Side-chain replacements in a nanobody against a bacterial peptidyl-prolyl cis-trans isomerase

A tryptophan, set among aromatic and aliphatic side chains, marks the site at which a 126-residue nanobody is modelled on a bacterial peptidyl-prolyl cis-trans isomerase. All structures and binding outcomes described here are computational estimates, and none has been measured.

The target sequence is: MEETDSGLFIQVLQGGSGPPAGYGDEMGVHYTVWLPNGSKVDSSHDHDPPEPYPLILGSTSLIDGWVEGVTGMRMGERRKLVLPYDLAYGTEGRPPAIPAYSPLVFEVELADHIPAGEG

The starting nanobody sequence is: QVQLQESGGGLVQAGGSLRLSCAASGNSFSRNDFGWYRQAPGKERELVASITPYDLTYYADSVKGRFTISRDNAKNTVYLQMNSLKPEDTAVYYCAAREYKPPFIKYDDAEEYDYWGQGTQVTVSS

Co-folded model of the target and the binder:
């Protein structure tokens, strides 16, 4: 697992193929997120039905460490991300599940990808 | 739009129990987080309990072990079972709702919930 300049930790668990995800791209992701103590906060795999969550990379509503952590992913790639709290929800958290000053651990899989400017 | 209506409040002696109900109307019940807040006179409103669409729950420390939140998707209703009530539980209790978003998405509003009921009074006598 490698630390980036921002303090984000990234580990590629499974490589992917095709163009890398960039700013403005439409993506569908499977995810699991834990607190540092191992408690699972949410997983798209546990939903009914278990579907990838759709998003547009670079949206201002995404937490900073997640944006950095998924940029460059290729179709089918899986990554583990460890976000320090200042790249997640900072001093306030996201109540109720994510307390103040909490790091977050993600696994993310890129399950759908439409590069910006393609039909 | 979501409309919320609380019921079940009232006067109860310390040590007693009450069950609050929050009937939700509108679409999207199954996709919403729900929370119970309370506000005592002169105090800030505080989150008491919440529940996600996936039945993950949270409780304030002051009510853990005494209060239980639950949801019934078939009846579009959220409940707060309050046991072992204390005078300090006296407050107006509000039901609140918002659309659940994955943990990598920030909510836009500084307030945690978008829709609020009118509240129901709970009074616990000593």
């Amino acid at each position: 697992m490698e630390e980036t300049d921002s303090g984000l930790f990234i580990q590629v668990l499974q490589g992917g193929s095709g163009p890398p995800a960039g700013y403005g791209d439409e993506m569908g992701v499977h995810y699991t997120v834990w607190l540092p103590n191992g408690s699972k906060v949410d997983s798209s795999h546990d939903h009914d039905p278990p579907e990838p969550y759709p998003l547009i990379l670079g949206s201002t509503s995404l937490i900073d460490g997640w944006v950095e952590g998924v940029t460059g992913m290729r179709m089918g790639e899986r990554r583990k991300l460890v976000l320090p709290y200042d790249l997640a929800y900072g001093t306030e958290g996201r109540p109720p599940a994510i307390p103040a000053y909490s790091p977050l651990v993600f696994e993310v899989e890129l399950a759908d990808h439409i590069p910006a400017g393609e039909g | 739009q979501v409309q919320l209506q609380e019921s079940g409040g009232g006067l109860v002696q310390a040590g007693g129990s009450l069950r609050l109900s929050c009937a939700a109307s509108g679409n999207s019940f199954s996709r919403n987080d729900f929370g119970w807040y309370r506000q005592a006179p002169g105090k800030e409103r505080e989150l008491v309990a919440s529940i996600t669409p996936y039945d993950l729950t949270y409780y304030a420390d002051s009510v853990k072990g005494r209060f239980t939140i639950s949801r019934d998707n078939a009846k579009n209703t959220v409940y707060l079972q309050m046991n072992s009530l204390k005078p300090e539980d006296t407050a107006v209790y509000y039901c609140a709702a918002r659309e659940y978003k994955p943990p990598f998405i920030k909510y836009d509003d500084a307030e945690e919930y978008d829709y609020w009921g009118q509240g129901t009074q709970v009074t616990v006598s000593s």

Residues are numbered sequentially along each chain, without an antibody numbering scheme. The tryptophan is target W66, which forms a hydrophobic pocket with Y31, Y53, L55, L62 and F106. The binder's CDR3 places F104 in this pocket, while its neighbouring backbone hydrogen-bonds to target S61, Y89 and R94. From CDR2, binder Y54 meets target H47 and binder Y58 rests on target P96. Each round alters the parent sequence, meaning the best design so far.

In the first round, predicted binding after R98H/F104H, both in CDR3, is worse than that of the parent sequence. Binder R98 only grazes target P95 and P96, and histidine there makes no stable contact. Binder H104 keeps the backbone hydrogen bond to target I63 and the aromatic contacts, but loses target L55 and L62. A smaller, polar ring plausibly suits this pocket less well, although the replacements are not tested separately. Neither is kept.

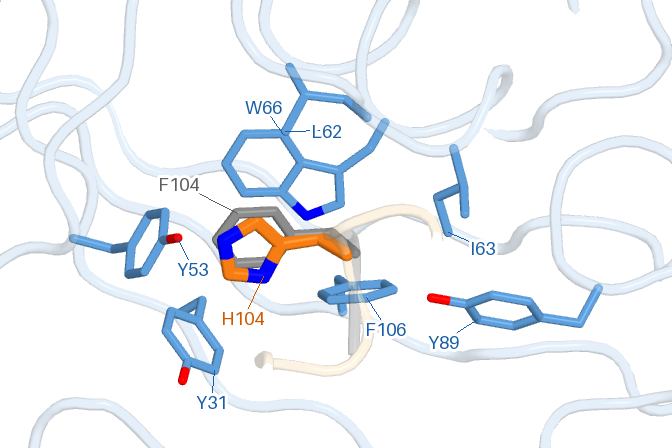
Binder F104H among target Y31, Y53, L62, W66 and F106, with the old side chain gray, the new one orange and target residues blue. Each close-up shows one of several predicted models, with close polar atoms joined by dashes; some don't hold up in repeat predictions, and the text doesn't count them.

If L56N/K101L were made, binding would be expected to improve, and this pair enters the parent sequence. In CDR2, binder L56 makes only marginal contact with target V41, whereas the asparagine amide hydrogen-bonds to that residue's backbone. Binder position 101, in CDR3, bonds to target R94 through its main chain with either side chain. The new polar contact is the more visible explanation, but this round alone cannot assign the credit.

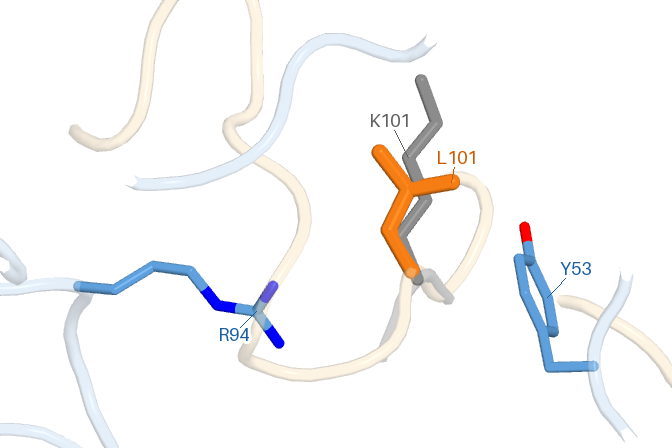
Binder K101L beside target Y53 and R94.

With P103H, binding is predicted to be poorer, so proline stays. This CDR3 proline lies against target V33 and D42, with its backbone bonded to target Y89. Histidine hydrogen-bonds to target D42 and reaches V41, R94 and I98, but gives up the contacts with V33 and Y89. The new contacts apparently do not compensate, perhaps because proline's compact ring also restrains the loop in a suitable shape.

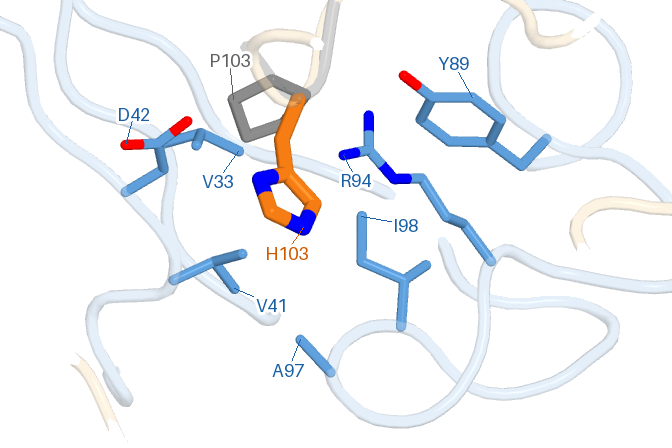
Binder P103H with target V33, V41, D42, Y89, R94 and I98.

Modelling suggests that the binder retains about the same affinity upon the reversion L101K, and the parent sequence keeps leucine. The backbone bond to target R94 is unchanged. Because this variant differs from the start only by L56N, it points to the asparagine as the main source of the earlier gain.

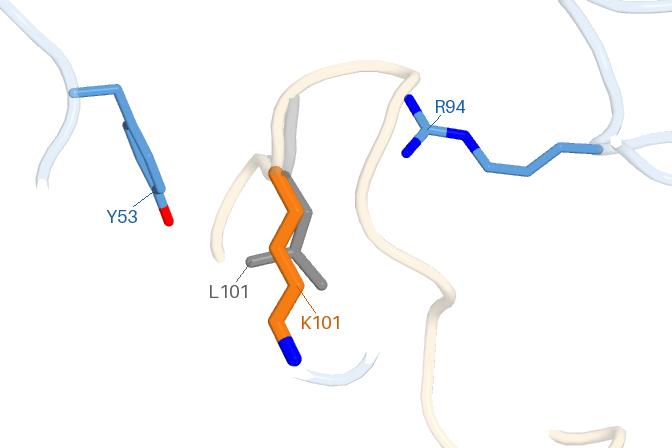
Binder L101K beside target Y53 and R94.

Computed binding after R98F/P102M is worse than that of the parent sequence, and the pair is dropped. Binder F98 settles against target P96, while binder M102 preserves the proline's contacts with target Y31, Y53 and R94. The losses appear in CDR2, where binder Y58 leaves target P96, binder N56 loses its bond to target V41, and binder Y54 moves from target H47 to K40 and V41. Either CDR3 replacement could be shifting the neighbouring loop.

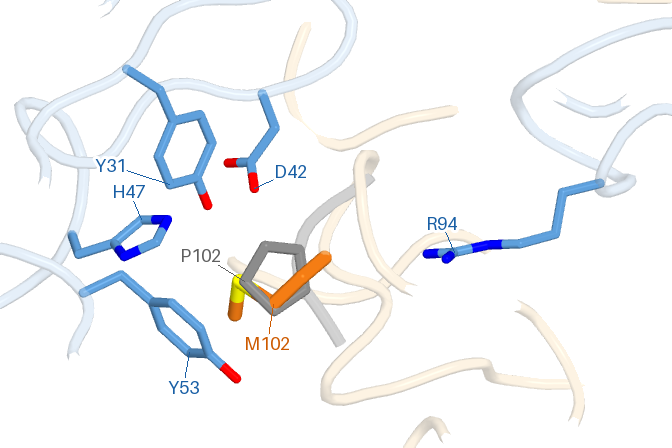
Binder P102M with target Y31, Y53 and R94.

If L101H/Y107F were made, predicted binding would be compromised, so the parent sequence stands. Both CDR3 positions keep their contacts with target R94. Elsewhere, the hydrogen bonds from binder N56 to target V41 and from binder P103 to target Y89 disappear, although the backbone of binder F104 picks up the latter partner. A small rearrangement may be responsible, but it cannot be traced to either replacement.

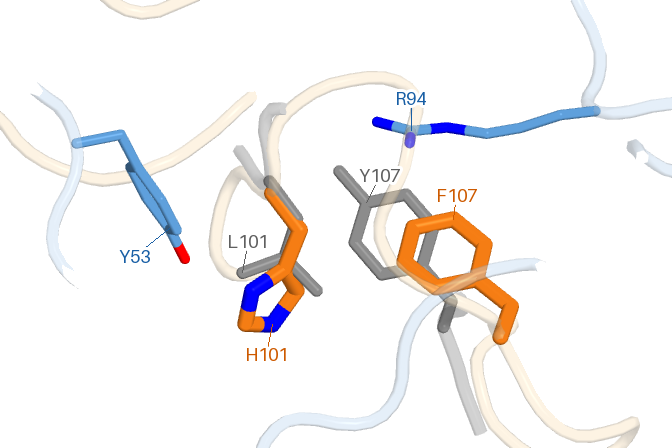
Binder L101H/Y107F beside target Y53 and R94.

If P102F/I105W is made, binding is expected to be poorer, and neither replacement is carried forward. Binder F102 touches the same target residues as the proline. Binder W105 gains a hydrogen bond to target Y53, but lacks the isoleucine's contact with target T60 and its backbone bond to target R94. Large rings on both sides of the CDR3 tip may be difficult to accommodate, though their separate effects are unknown.

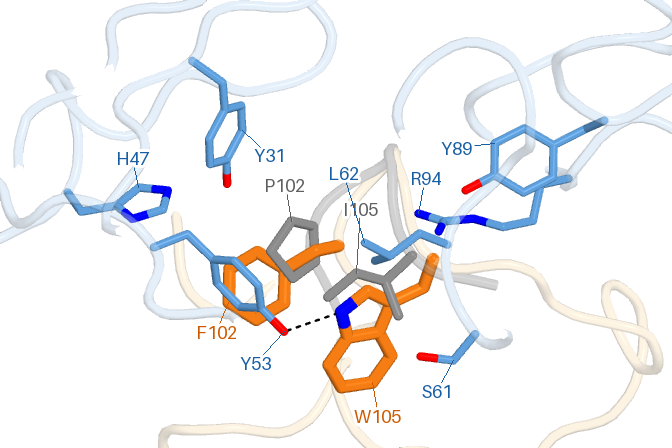
Binder P102F/I105W with target Y31, Y53, Y89 and R94.

Upon F104M, the modelled affinity is essentially retained, and phenylalanine remains in the parent sequence. Methionine loses target Y53 but still lies against Y31, L62, W66 and F106, with the backbone bond to target I63 intact. A flexible nonpolar chain thus seems an adequate filling. Together with the histidine variant, this suggests that hydrophobicity matters more here than an aromatic ring.

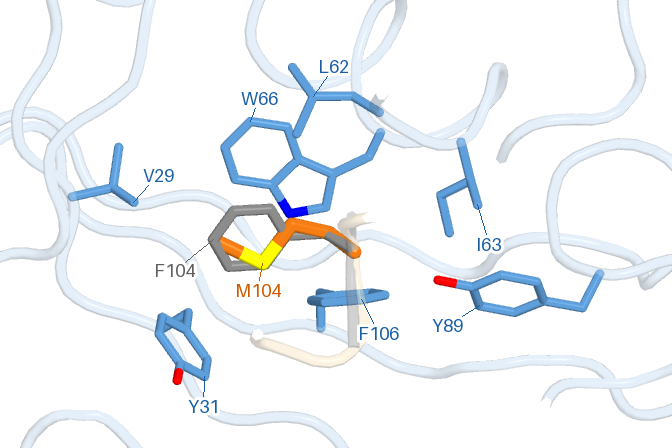
Binder F104M among target Y31, L62, I63, W66 and F106.

Predicted binding after T52A is better than that of the parent sequence, which now takes alanine. Threonine at this CDR2 position has no lasting contact, whereas alanine sits against target A97. In CDR1, binder R31 gains a salt bridge to target D42 and both packs against and hydrogen-bonds to target H47. In exchange, binder Y54 stops packing on that histidine, and binder N56 and Y100 lose their respective bonds to target V41 and D42. Removing the branched side chain may let the nanobody seat differently.

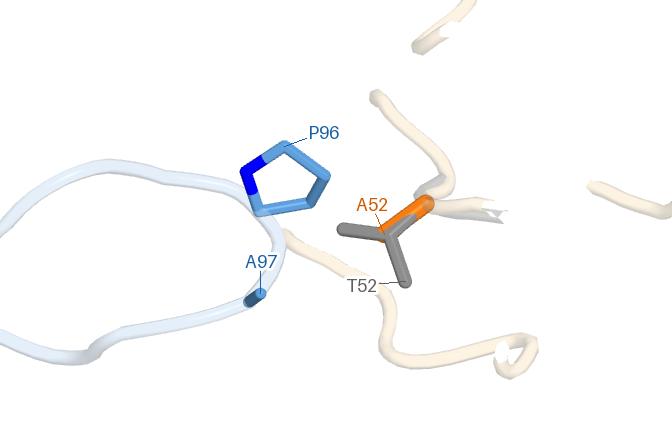
Binder T52A near target P96 and A97, with the old binder laid onto the new pose.

If Y100I were made, binding would be expected to improve, and the replacement is adopted. The CDR3 tyrosine, by now, bonds to the backbone of target V41 and lies against D42 and A97, while isoleucine only brushes target D42. Binder P103 gains contact with target Y31, and binder R98 loses a bond to the backbone of target P95. These contacts do not readily explain the gain, although a smaller residue might let the loop tip settle better.

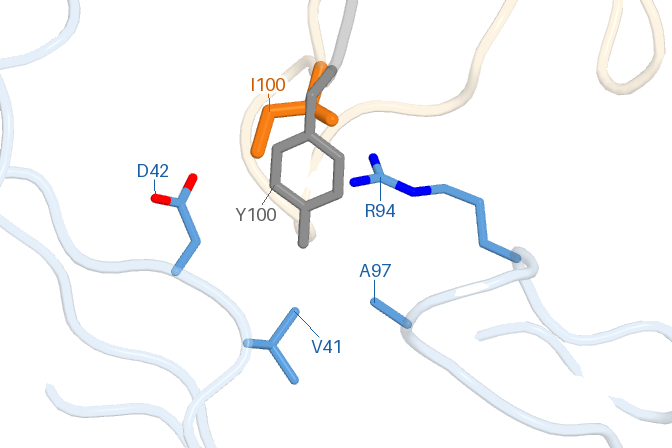
Binder Y100I with target V41, D42, R94 and A97.

When L101K is made in this newer background, binding is predicted to be poorer, so leucine stays. The backbone bond to target R94 persists, and the surrounding changes are mixed: binder I105 loses target T60, while binder R98, F104 and K106 gain contacts. Lysine's charge might be unfavourable near the target arginine, but only in the present arrangement, since the same replacement was neutral earlier. A tolerated replacement need not remain so once its neighbours change.

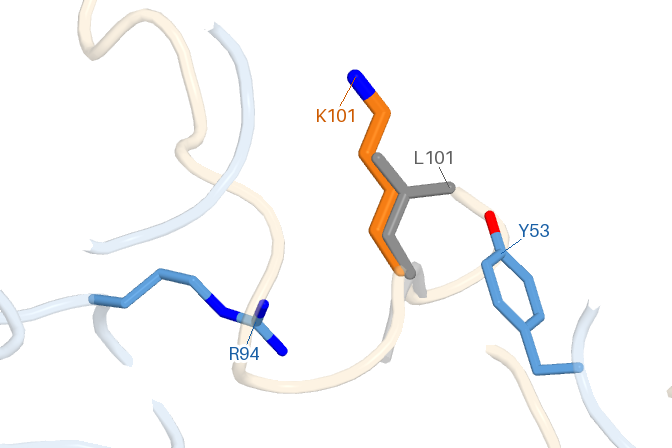
Binder L101K with target Y53 and R94.

Modelling suggests that the binder loses affinity upon S50T, and serine is kept. Both residues at this CDR2 position rest on target P96, so the contacts offer no explanation. Threonine's extra methyl group may be awkward so close to the proline ring.

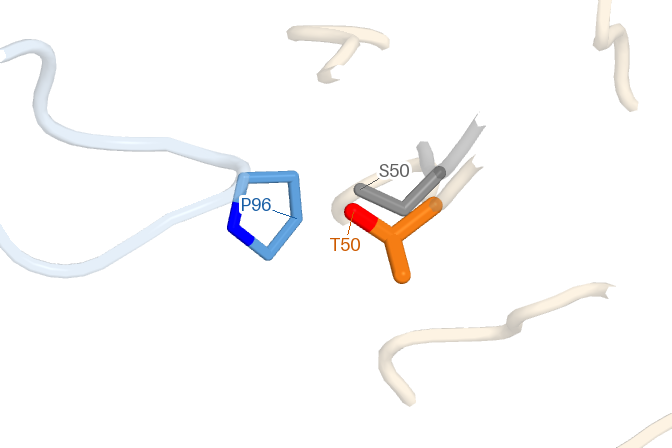
Binder S50T beside target P96.

Computed binding after A52S is better than that of the parent sequence, and serine is carried forward. It touches target P96 and A97 more lightly than alanine does. Nearby, binder Y54 gains hydrogen bonds to target D42 and the backbone of S43, while binder R31 no longer packs against target H47. The benefit may therefore be indirect, with a small, unbranched residue allowing CDR2 to present its tyrosine more favourably.

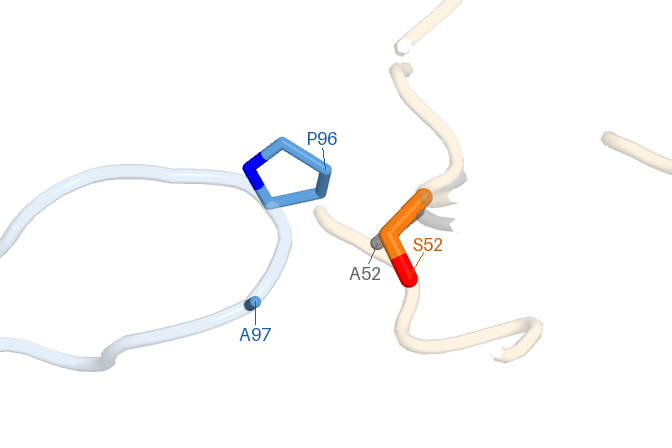
Binder A52S beside target P96 and A97.

If P103I were made, predicted binding would be severely compromised, so proline is again retained. It now nestles among target Y31, V33, V41, D42 and F106. Isoleucine keeps the backbone bond to target Y89 but trades Y31, D42 and F106 for R94 and I98. Histidine made a similar move toward target R94 and I98, which suggests that neither residue reproduces the fit of the proline ring.

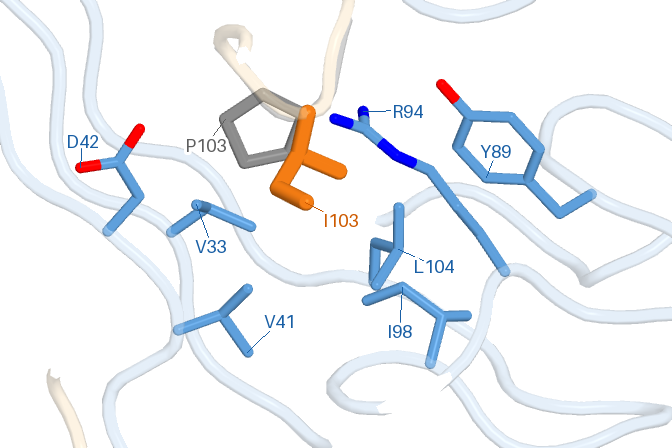
Binder P103I with target V33, V41, D42, Y89, R94 and I98.

With S52T, which restores the starting residue, binding is expected to be far poorer, and serine remains. Threonine lies more firmly against target P96 and A97, and binder R31 and R98 regain contacts with target H47 and P95, respectively. Added contact is evidently no guarantee of a better design. Since both alanine and serine fare better than threonine here, its branched side chain is the likely liability.

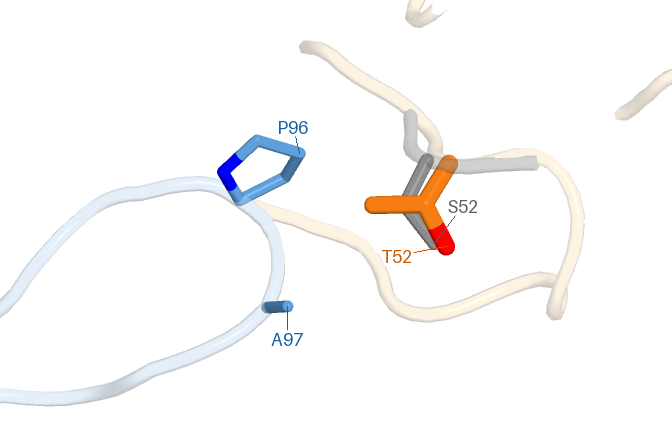
Binder S52T beside target P96 and A97.

Upon Y54I, the binder is modelled to lose a great deal of affinity, and the replacement is discarded. The CDR2 tyrosine lies along target K40, V41, D42 and D46, and hydrogen-bonds to D42, D46 and the backbone of S43. Isoleucine merely skims target K40 and V41. It has neither the reach nor the hydroxyl group of tyrosine, which probably accounts for the loss on this polar surface.

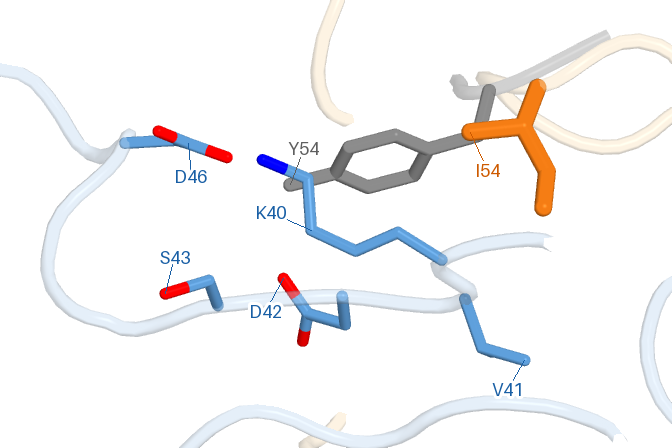
Binder Y54I with target K40, V41, D42, S43 and D46.

The best design overall carries T52S/L56N/Y100I/K101L. It is predicted to bind far better than the starting nanobody, and its interface is modelled with confidence.

Its sequence is: QVQLQESGGGLVQAGGSLRLSCAASGNSFSRNDFGWYRQAPGKERELVASISPYDNTYYADSVKGRFTISRDNAKNTVYLQMNSLKPEDTAVYYCAAREILPPFIKYDDAEEYDYWGQGTQVTVSS

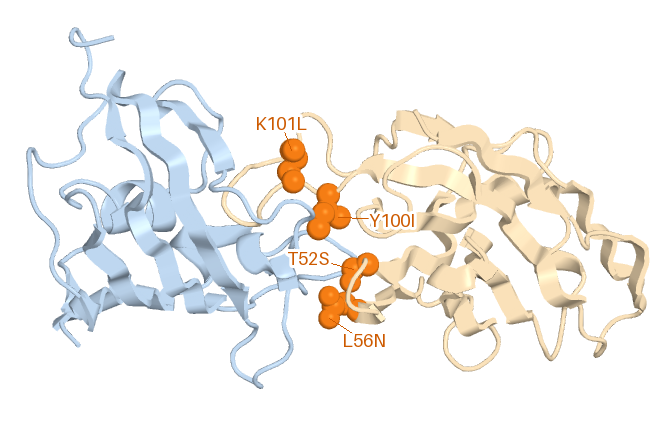
The whole final complex, with the target pale blue, the binder pale orange and the side chains that differ from the start as orange spheres.

The predictions favour a binder whose CDR3 tip fills the hydrophobic pocket around target W66 while its backbone bonds to target S61, I63, Y89 and R94. Binder position 104 calls for a sizeable nonpolar side chain, either phenylalanine or methionine, and position 103 for proline. Isoleucine is preferred to tyrosine at binder position 100 and, in that setting, leucine to lysine at 101. Binder R98, P102, I105 and Y107 are reasonably left alone, although the evidence for them comes only from paired replacements.

Outside the pocket, the predictions favour a tyrosine at binder position 54 against target D42 and D46, with binder R31 supplying a salt bridge to the former. Serines suit binder positions 50 and 52, facing target P96 and A97. Asparagine at binder position 56 appears helpful, though its early hydrogen bond does not persist. The choices to avoid in the binder are threonine at 50 or 52, a short nonpolar residue at 54, loss of the proline at 103 and, more tentatively, a polar residue at 104.